How can a small helical binder grip a surface where hydrophobic side chains lie among both positive and negative charges? That is the problem posed by this site on a helix-turn-helix transcriptional regulator from the Rhizobium/Agrobacterium group.

Target: MDFSPGSFRAARALLGKSQEDVAVTCGVDRRVVARLERVSYPKPTEAAHKVRRYYVNEGLEFLDANQKAGAGVRWKTGGQEDYFRRRQVNAARVLVDLSQTQLAKKLGVVRSVVTKYESGAVKTPDPSFIEHAVRILETEGAVFLPDTAMKGPGVRYGKLRTAEISS

Starting binder: MKEKEEKEEKNKKEIFKLLGKYYLLLQSGKKVTDSDIEELERALNNLPKSESNKWAYEDAEWILRFLRKRKKKQ

Structure prediction before any mutation:
């Protein structure tokens, strides 16, 4: 079982927690959480397993890469509230390793527009802005997993990596 | 641009307008009516299922699920 750094970034974004919040709750050094989000380890430590189990216990399900799609994470059960896709867009952005500034540049807006959207400071964001952000993140390699009756929303890598390699 | 594609984009923009309306309704905690649900259902029925309309469909179905859930509880 390989620990995908993108999946750990996305898991934390879905929960809306800081690295410090996760580290304190898990009883691990914050650097354990940070490393999980930057580096893939073939043999995870016990501290790394604690962090993964914390996300699972919070209701997340890690998705293994397969022939059809890459690694990712989603809510295990349906009916999760994520008004205006704030958490899912944040999760997709960090999955594909874009900063808020980098996403804002691709959208043609200033950074604070992305920051305020993701934080919930904008009470009624423009749905067209949300769709534009989603489509940019899909182009960057994120797959948006919808909320359903059985499984909750999430994100995973798509097949775009194969197309990028061949070009 | 084909007439069909222009009509689909116009229908898509109308759905986005309704998504904004119903996101706000859900945040407010106000009562949901059958008319609210029917309005969004009708708009969605006018939009063909396709890759280009995927996110409009998913957002609308997500909001419909919450509208129906809220109405059932009230």
């Amino acid at each position: 079982m390989d620990f995908s750094p993108g999946s750990f970034r996305a898991a934390r974004a879905l929960l809306g927690k800081s690295q410090e919040d996760v580290a304190v709750t898990c009883g691990v050094d914050r650097r354990v959480v940070a490393r999980l989000e930057r580096v893939s380890y073939p043999k995870p430590t016990e501290a790394a397993h604690k962090v993964r189990r914390y996300y699972v216990n919070e209701g997340l399900e890690f998705l293994d890469a397969n022939q059809k799609a890459g690694a990712g994470v989603r809510w295990k059960t349906g009916g999760q509230e994520d008004y205006f896709r704030r958490r899912q867009v944040n999760a997709a952005r960090v999955l594909v390793d874009l900063s808020q500034t980098q996403l804002a540049k691709k959208l043609g807006v200033v950074r604070s527009v992305v920051t305020k959207y993701e934080s919930g400071a904008v009470k009624t964001p423009d749905p067209s802005f949300i769709e534009h952000a989603v489509r940019i993140l899909e182009t960057e390699g994120a797959v948006f997993l919808p909320d359903t009756a059985m499984k909750g929303p999430g994100v995973r890598y798509g097949k775009l990596r194969t197309a990028e390699i061949s070009s | 641009m084909k007439e069909k594609e222009e009509k689909e984009e116009k229908n898509k923009k109308e759905i986005f307008k309704l998504l904004g309306k119903y996101y706000l309704l859900l945040q407010s905690g106000k009562k949901v009516t059958d008319s609210d649900i029917e309005e969004l259902e009708r708009a969605l029925n006018n939009l063909p299922k396709s890759e280009s309309n995927k996110w409009a469909y998913e957002d609308a179905e997500w909001i419909l699920r919450f509208l129906r859930k809220r109405k059932k509880k009230q």

Every structure and effect described here comes from computer prediction, not measurement. Residues numbered up to 74 are the binder's, and all higher numbers are the target's. Each round edits the parent sequence, the best design so far, which changes only when a variant improves on it.

## Round 1

What does K54D/E58Y do in helix 3?

Result: The modelled interface deteriorates, with no reliable binding pose. K54 only grazed target E138, and E58 grazed R85 and P146. The new aspartate may repel E138, while tyrosine removes a negative charge near R85.

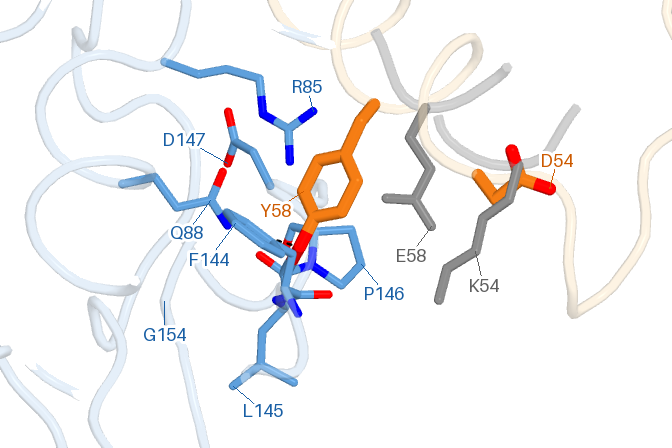
K54D/E58Y near target R85 and P146, with old side chains gray, new ones orange and target residues blue. Each close-up shows one of several predicted models, with close polar atoms joined by dashes; the text counts only contacts that most of the models share.

## Round 2

How does K12Q/W62F fare?

Result: The modelled interface deteriorates, and the binder's placement becomes uncertain. Glutamine cannot keep K12's salt bridge to target E131, and phenylalanine offers less surface than W62 laid against D82, R85, D147 and P153. Either could matter.

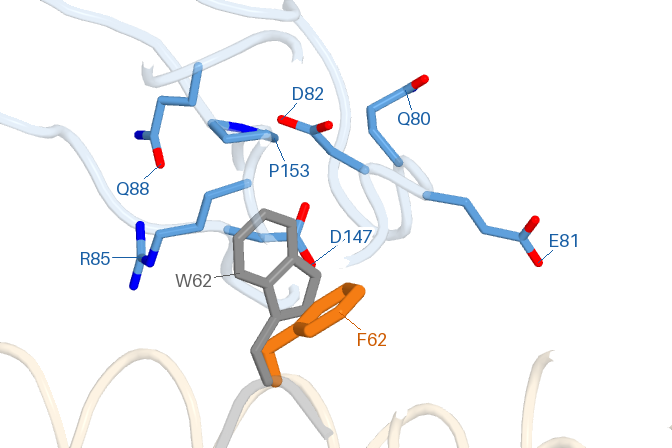
W62F, overlaid on the earlier pose, near target D82, R85 and D147.

## Round 3

What follows from F16D/L24V/K54L/D59P?

Result: The modelled interface deteriorates, leaving no dependable pose. Aspartate replaces a ring that rested on target P127 and E131, while proline removes D59's salt bridge to R85 and may distort helix 3. The four edits' effects cannot be separated.

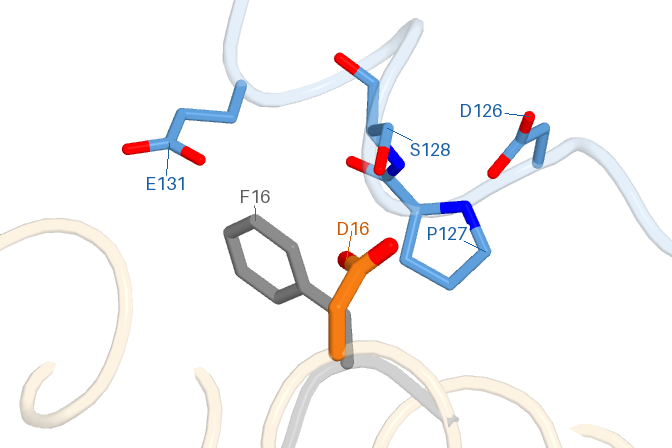
F16D, overlaid on the earlier pose, near target P127 and E131.

## Round 4

What happens with F16H/F66L?

Result: The modelled interface improves, and both edits enter the parent sequence. H16 keeps target P127 but leaves E131, while L66 keeps G79 but leaves Q80 and E81. These reduced contacts do not explain the gain.

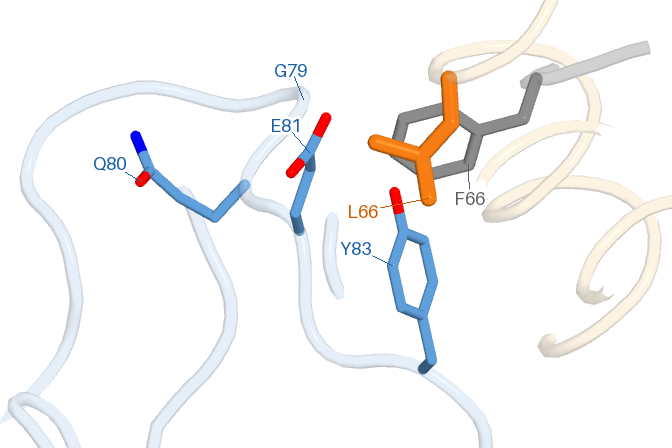
F66L beside target G79, Q80 and E81.

## Round 5

Does R65K make a difference?

Result: The modelled interface deteriorates sharply, with no trustworthy pose. R65 formed a salt bridge with target D147, hydrogen-bonded to its backbone and lay against T148. Lysine keeps the charge, so arginine's flat group of hydrogen-bond donors probably matters.

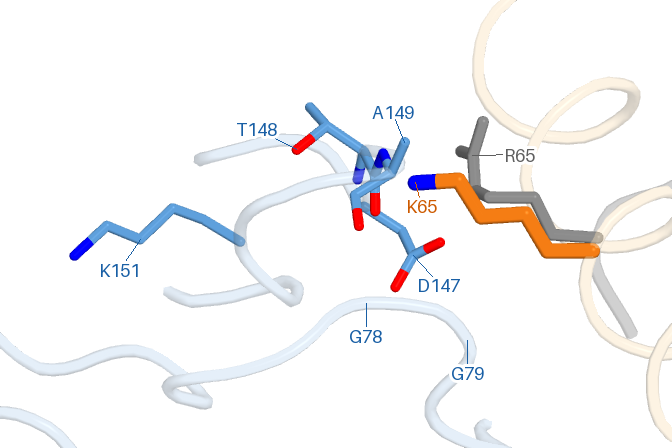
R65K, overlaid on the earlier pose, near target D147 and T148.

## Round 6

What about E58D/D59G/R65Q/L66N?

Result: There is a large deterioration in the modelled interface, and no clear pose. E58 and D59 both paired with target R85, and L66 touched G79. Given round 5, losing R65's hold on D147 could be enough by itself.

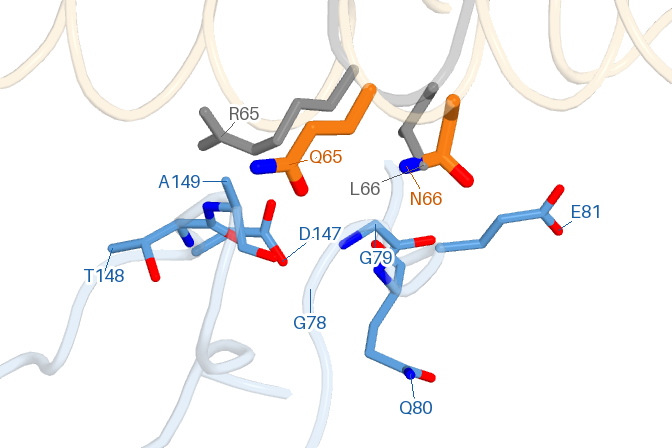
R65Q/L66N, overlaid on the earlier pose, near target G79 and D147.

## Round 7

How does E51Y affect the design?

Result: The modelled interface deteriorates badly, and the binder cannot be placed reliably. E51 held target R135 through a salt bridge and a backbone hydrogen bond. Neutral tyrosine cannot supply that charge pairing, a likely cause.

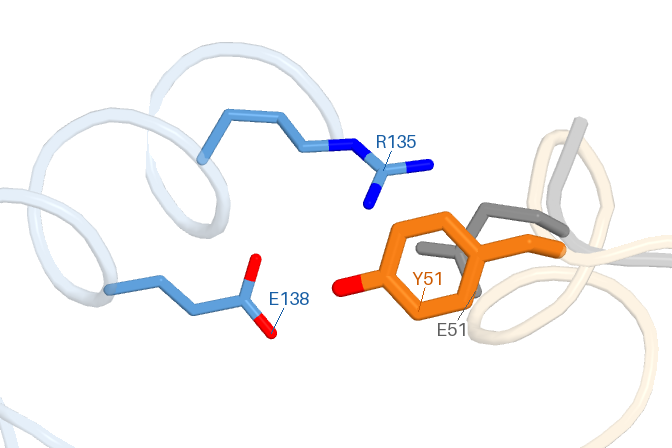
E51Y, overlaid on the earlier pose, near target R135 and E138.

## Round 8

What comes of S35E/L66H?

Result: The modelled interface improves, so both edits stay. Position 35, in helix 2, has no lasting contact either way, and H66 rests on target G79 as leucine did. Elsewhere, Q27 gains a hydrogen bond to R86, H16 meets S128 and L19 meets P127, while W62 leaves P153. Helix 1 may be sitting better.

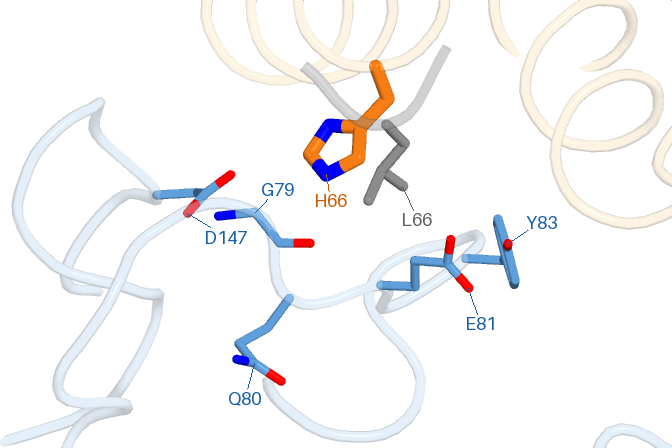
L66H beside target G79, Q80 and Y83.

## Round 9

Where does H16L/Y23G/K54R/W55F lead?

Result: The modelled interface improves, and all four carry forward. R54 makes a salt bridge to target E138, which lysine only brushed, despite lying near positive R135. F55 keeps R85, E131 and V134 and adds I130, giving up tryptophan's contacts with R135, E138 and F144. L16 stays on P127, while G23 largely releases Y83 and F84. The new charge pair may help, but no edit is isolated.

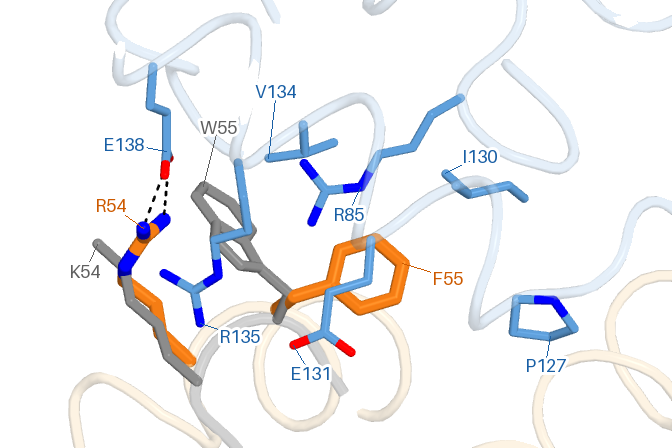
K54R/W55F among target R85, I130, V134 and E138.

## Round 10

What is the effect of L24S?

Result: The modelled interface improves, and S24 joins the parent sequence. Leucine only skimmed target F84, K123 and T124, and serine skims F84 and T124. The contacts explain little, though a small polar group may suit this lightly buried spot.

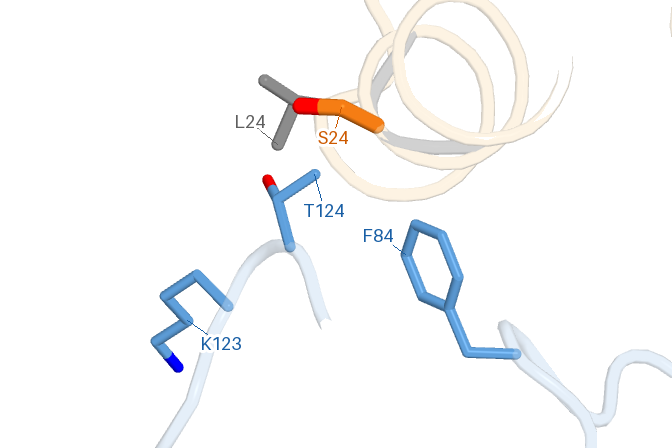
L24S near target F84, K123 and T124.

## Round 11

How does L16I/S52L/E58S/R70Q turn out?

Result: The modelled interface deteriorates greatly, without a credible pose. Serine removes E58's salt bridge to target R85, and isoleucine may fit P127 less well than leucine. S52 and R70 made only glancing contacts. The cause remains unresolved.

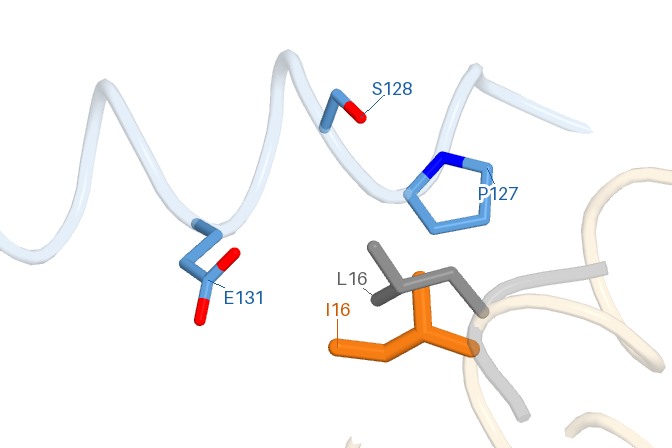
L16I near target P127, S128 and E131.

## Round 12

What does G23N/R54A bring?

Result: A steep deterioration of the modelled interface follows, with the pose uncertain. Alanine removes R54's salt bridge to target E138, and asparagine adds a polar group near Y83 and F84, where tyrosine once fitted. Either may contribute.

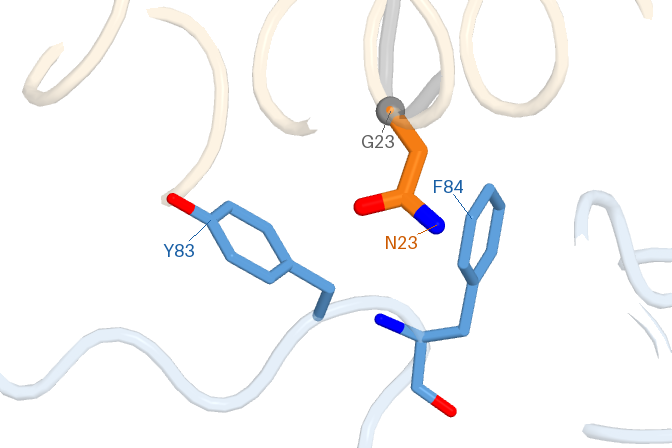
G23N, overlaid on the earlier pose, near target Y83 and F84.

## Round 13

What changes with Q27M/E51H?

Result: The modelled interface deteriorates severely. M27 lies against target F84 but lacks glutamine's hydrogen bonds to R86 and the K123 backbone. H51 keeps the backbone hydrogen bond to R135 but loses the salt bridge. The lost polar links are plausible causes.

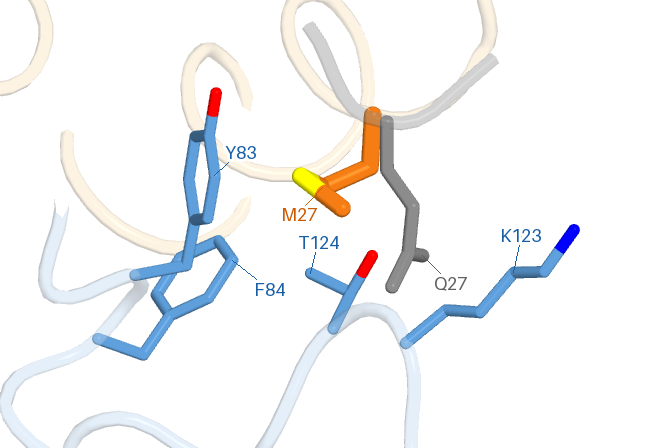
Q27M, with the old binder overlaid on the new pose, near target F84 and K123.

## Round 14

How does the design respond to D59S/W62S?

Result: The modelled interface improves, and both serines are kept. S59 hydrogen-bonds to target R85 in place of a salt bridge. S62 retains a hydrogen bond to D147 while shedding tryptophan's contacts with E81 and Y83. I63 now reaches Y83, Q27 reaches F84, and E58 trades its R85 salt bridge for contact with P146. Smaller side chains may let their neighbours settle closer.

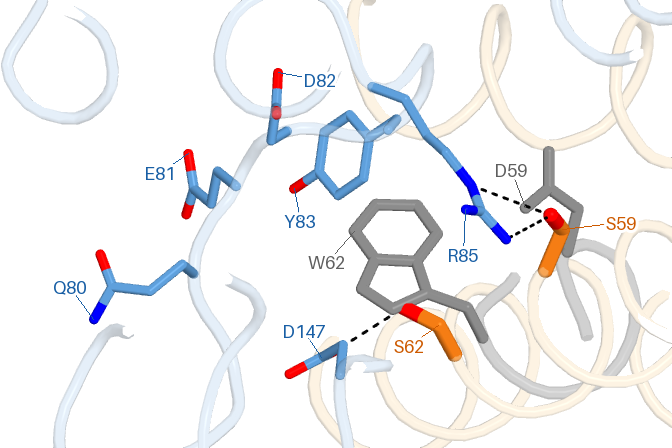
D59S/W62S near target Y83, R85 and D147.

## Round 15

What does L16Q/L26M do in helix 1?

Result: The modelled interface deteriorates markedly. Q16 still touches target P127 and M26 still touches Y83, so the direct contacts explain little. Q27 loses its hydrogen bond to R86, which may contribute, and E58's restored salt bridge to R85 does not compensate.

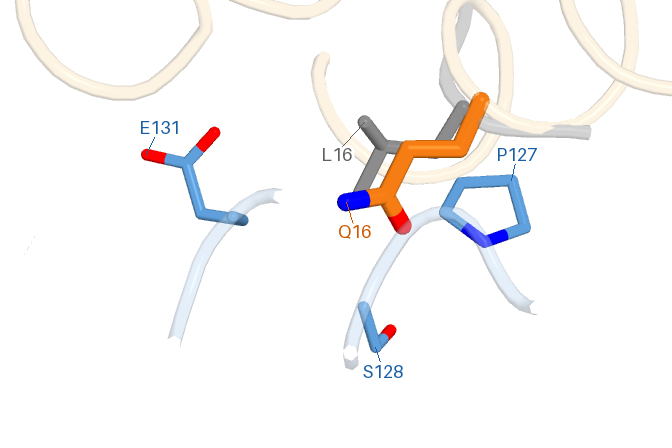
L16Q near target P127, S128 and E131.

## Round 16

What is the outcome of S50T/S52K?

Result: The modelled interface is essentially unchanged, and the parent sequence stands. Loop position 50 has no persistent contact either way. K52 gains a hydrogen bond to target R135 involving backbone, with no evident benefit.

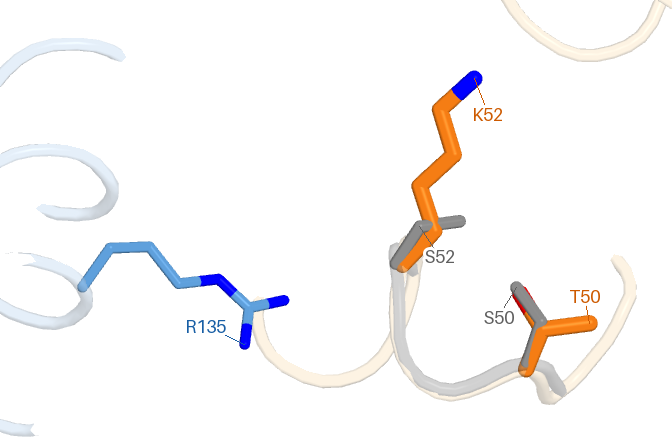
S50T/S52K near target R135.

## Round 17

How does F55H compare?

Result: The modelled interface deteriorates. Histidine keeps contact with target R85, E131 and V134 and adds a hydrogen bond to R85, but loses I130. This patch seems to prefer a nonpolar ring.

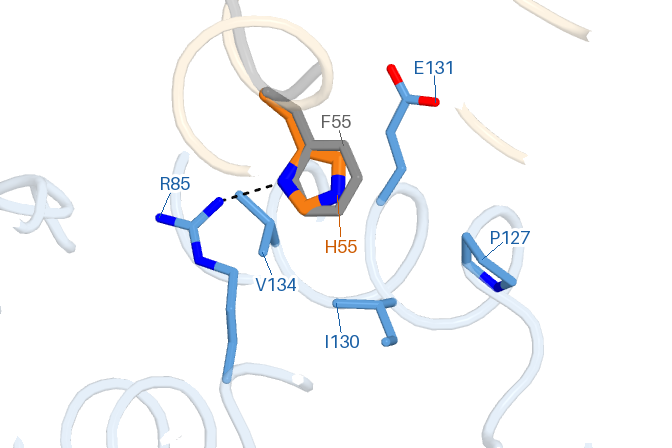
F55H among target R85, I130 and V134.

## Round 18

What happens after K12H/S24G?

Result: The modelled interface holds about level, so neither edit is adopted. H12 swaps a salt bridge to target E131 for a hydrogen bond, and glycine removes the hydrogen bond that S24 by now makes to T124. Elsewhere, L16 gains S128 and R65 loses its D147 salt bridge. The contacts do not explain why this costs so little.

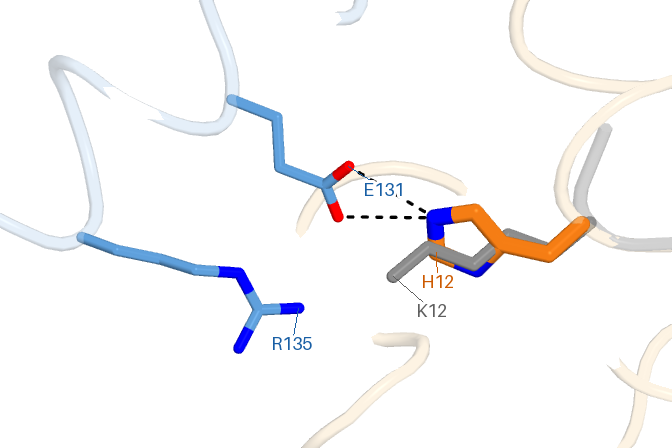
K12H near target E131 and R135.

## What does this target want from a binder?

The best design comes from round 14, with a confidently predicted interface far better than the starting one. It carries F16L/Y23G/L24S/S35E/K54R/W55F/D59S/W62S/F66H.

Final binder: MKEKEEKEEKNKKEILKLLGKYGSLLQSGKKVTDEDIEELERALNNLPKSESNRFAYESAESILRHLRKRKKKQ

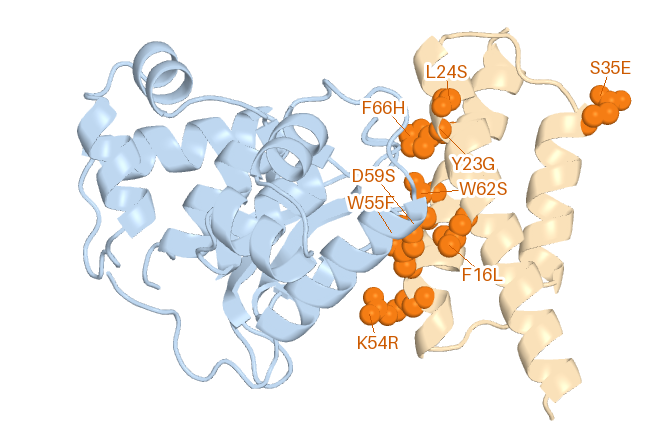
The final complex, with the target pale blue, the binder pale orange and side chains that differ from the start as orange spheres.

On helix 3, the predictions favor arginine at 65 against target D147, glutamate at 51 against R135, and phenylalanine at 55 against I130 and V134. Single edits support all three. Evidence from combined edits also favors arginine at 54 beside E138, small hydrogen-bonding residues at 59 and 62 facing R85 and D147, and histidine at 66 by G79.

On helix 1, they favor leucines at 16 and 26 against target P127 and Y83, glutamine at 27 bonding to R86 and the K123 backbone, and small residues at 23 and 24. Of these, only position 24 is tested alone.

The predictions disfavor lysine at 65, histidine at 55 and loss of the negative charge at 51. Bulk alone earns little, since the preferred design gives up both interface tryptophans while keeping well-placed polar contacts around a compact hydrophobic patch.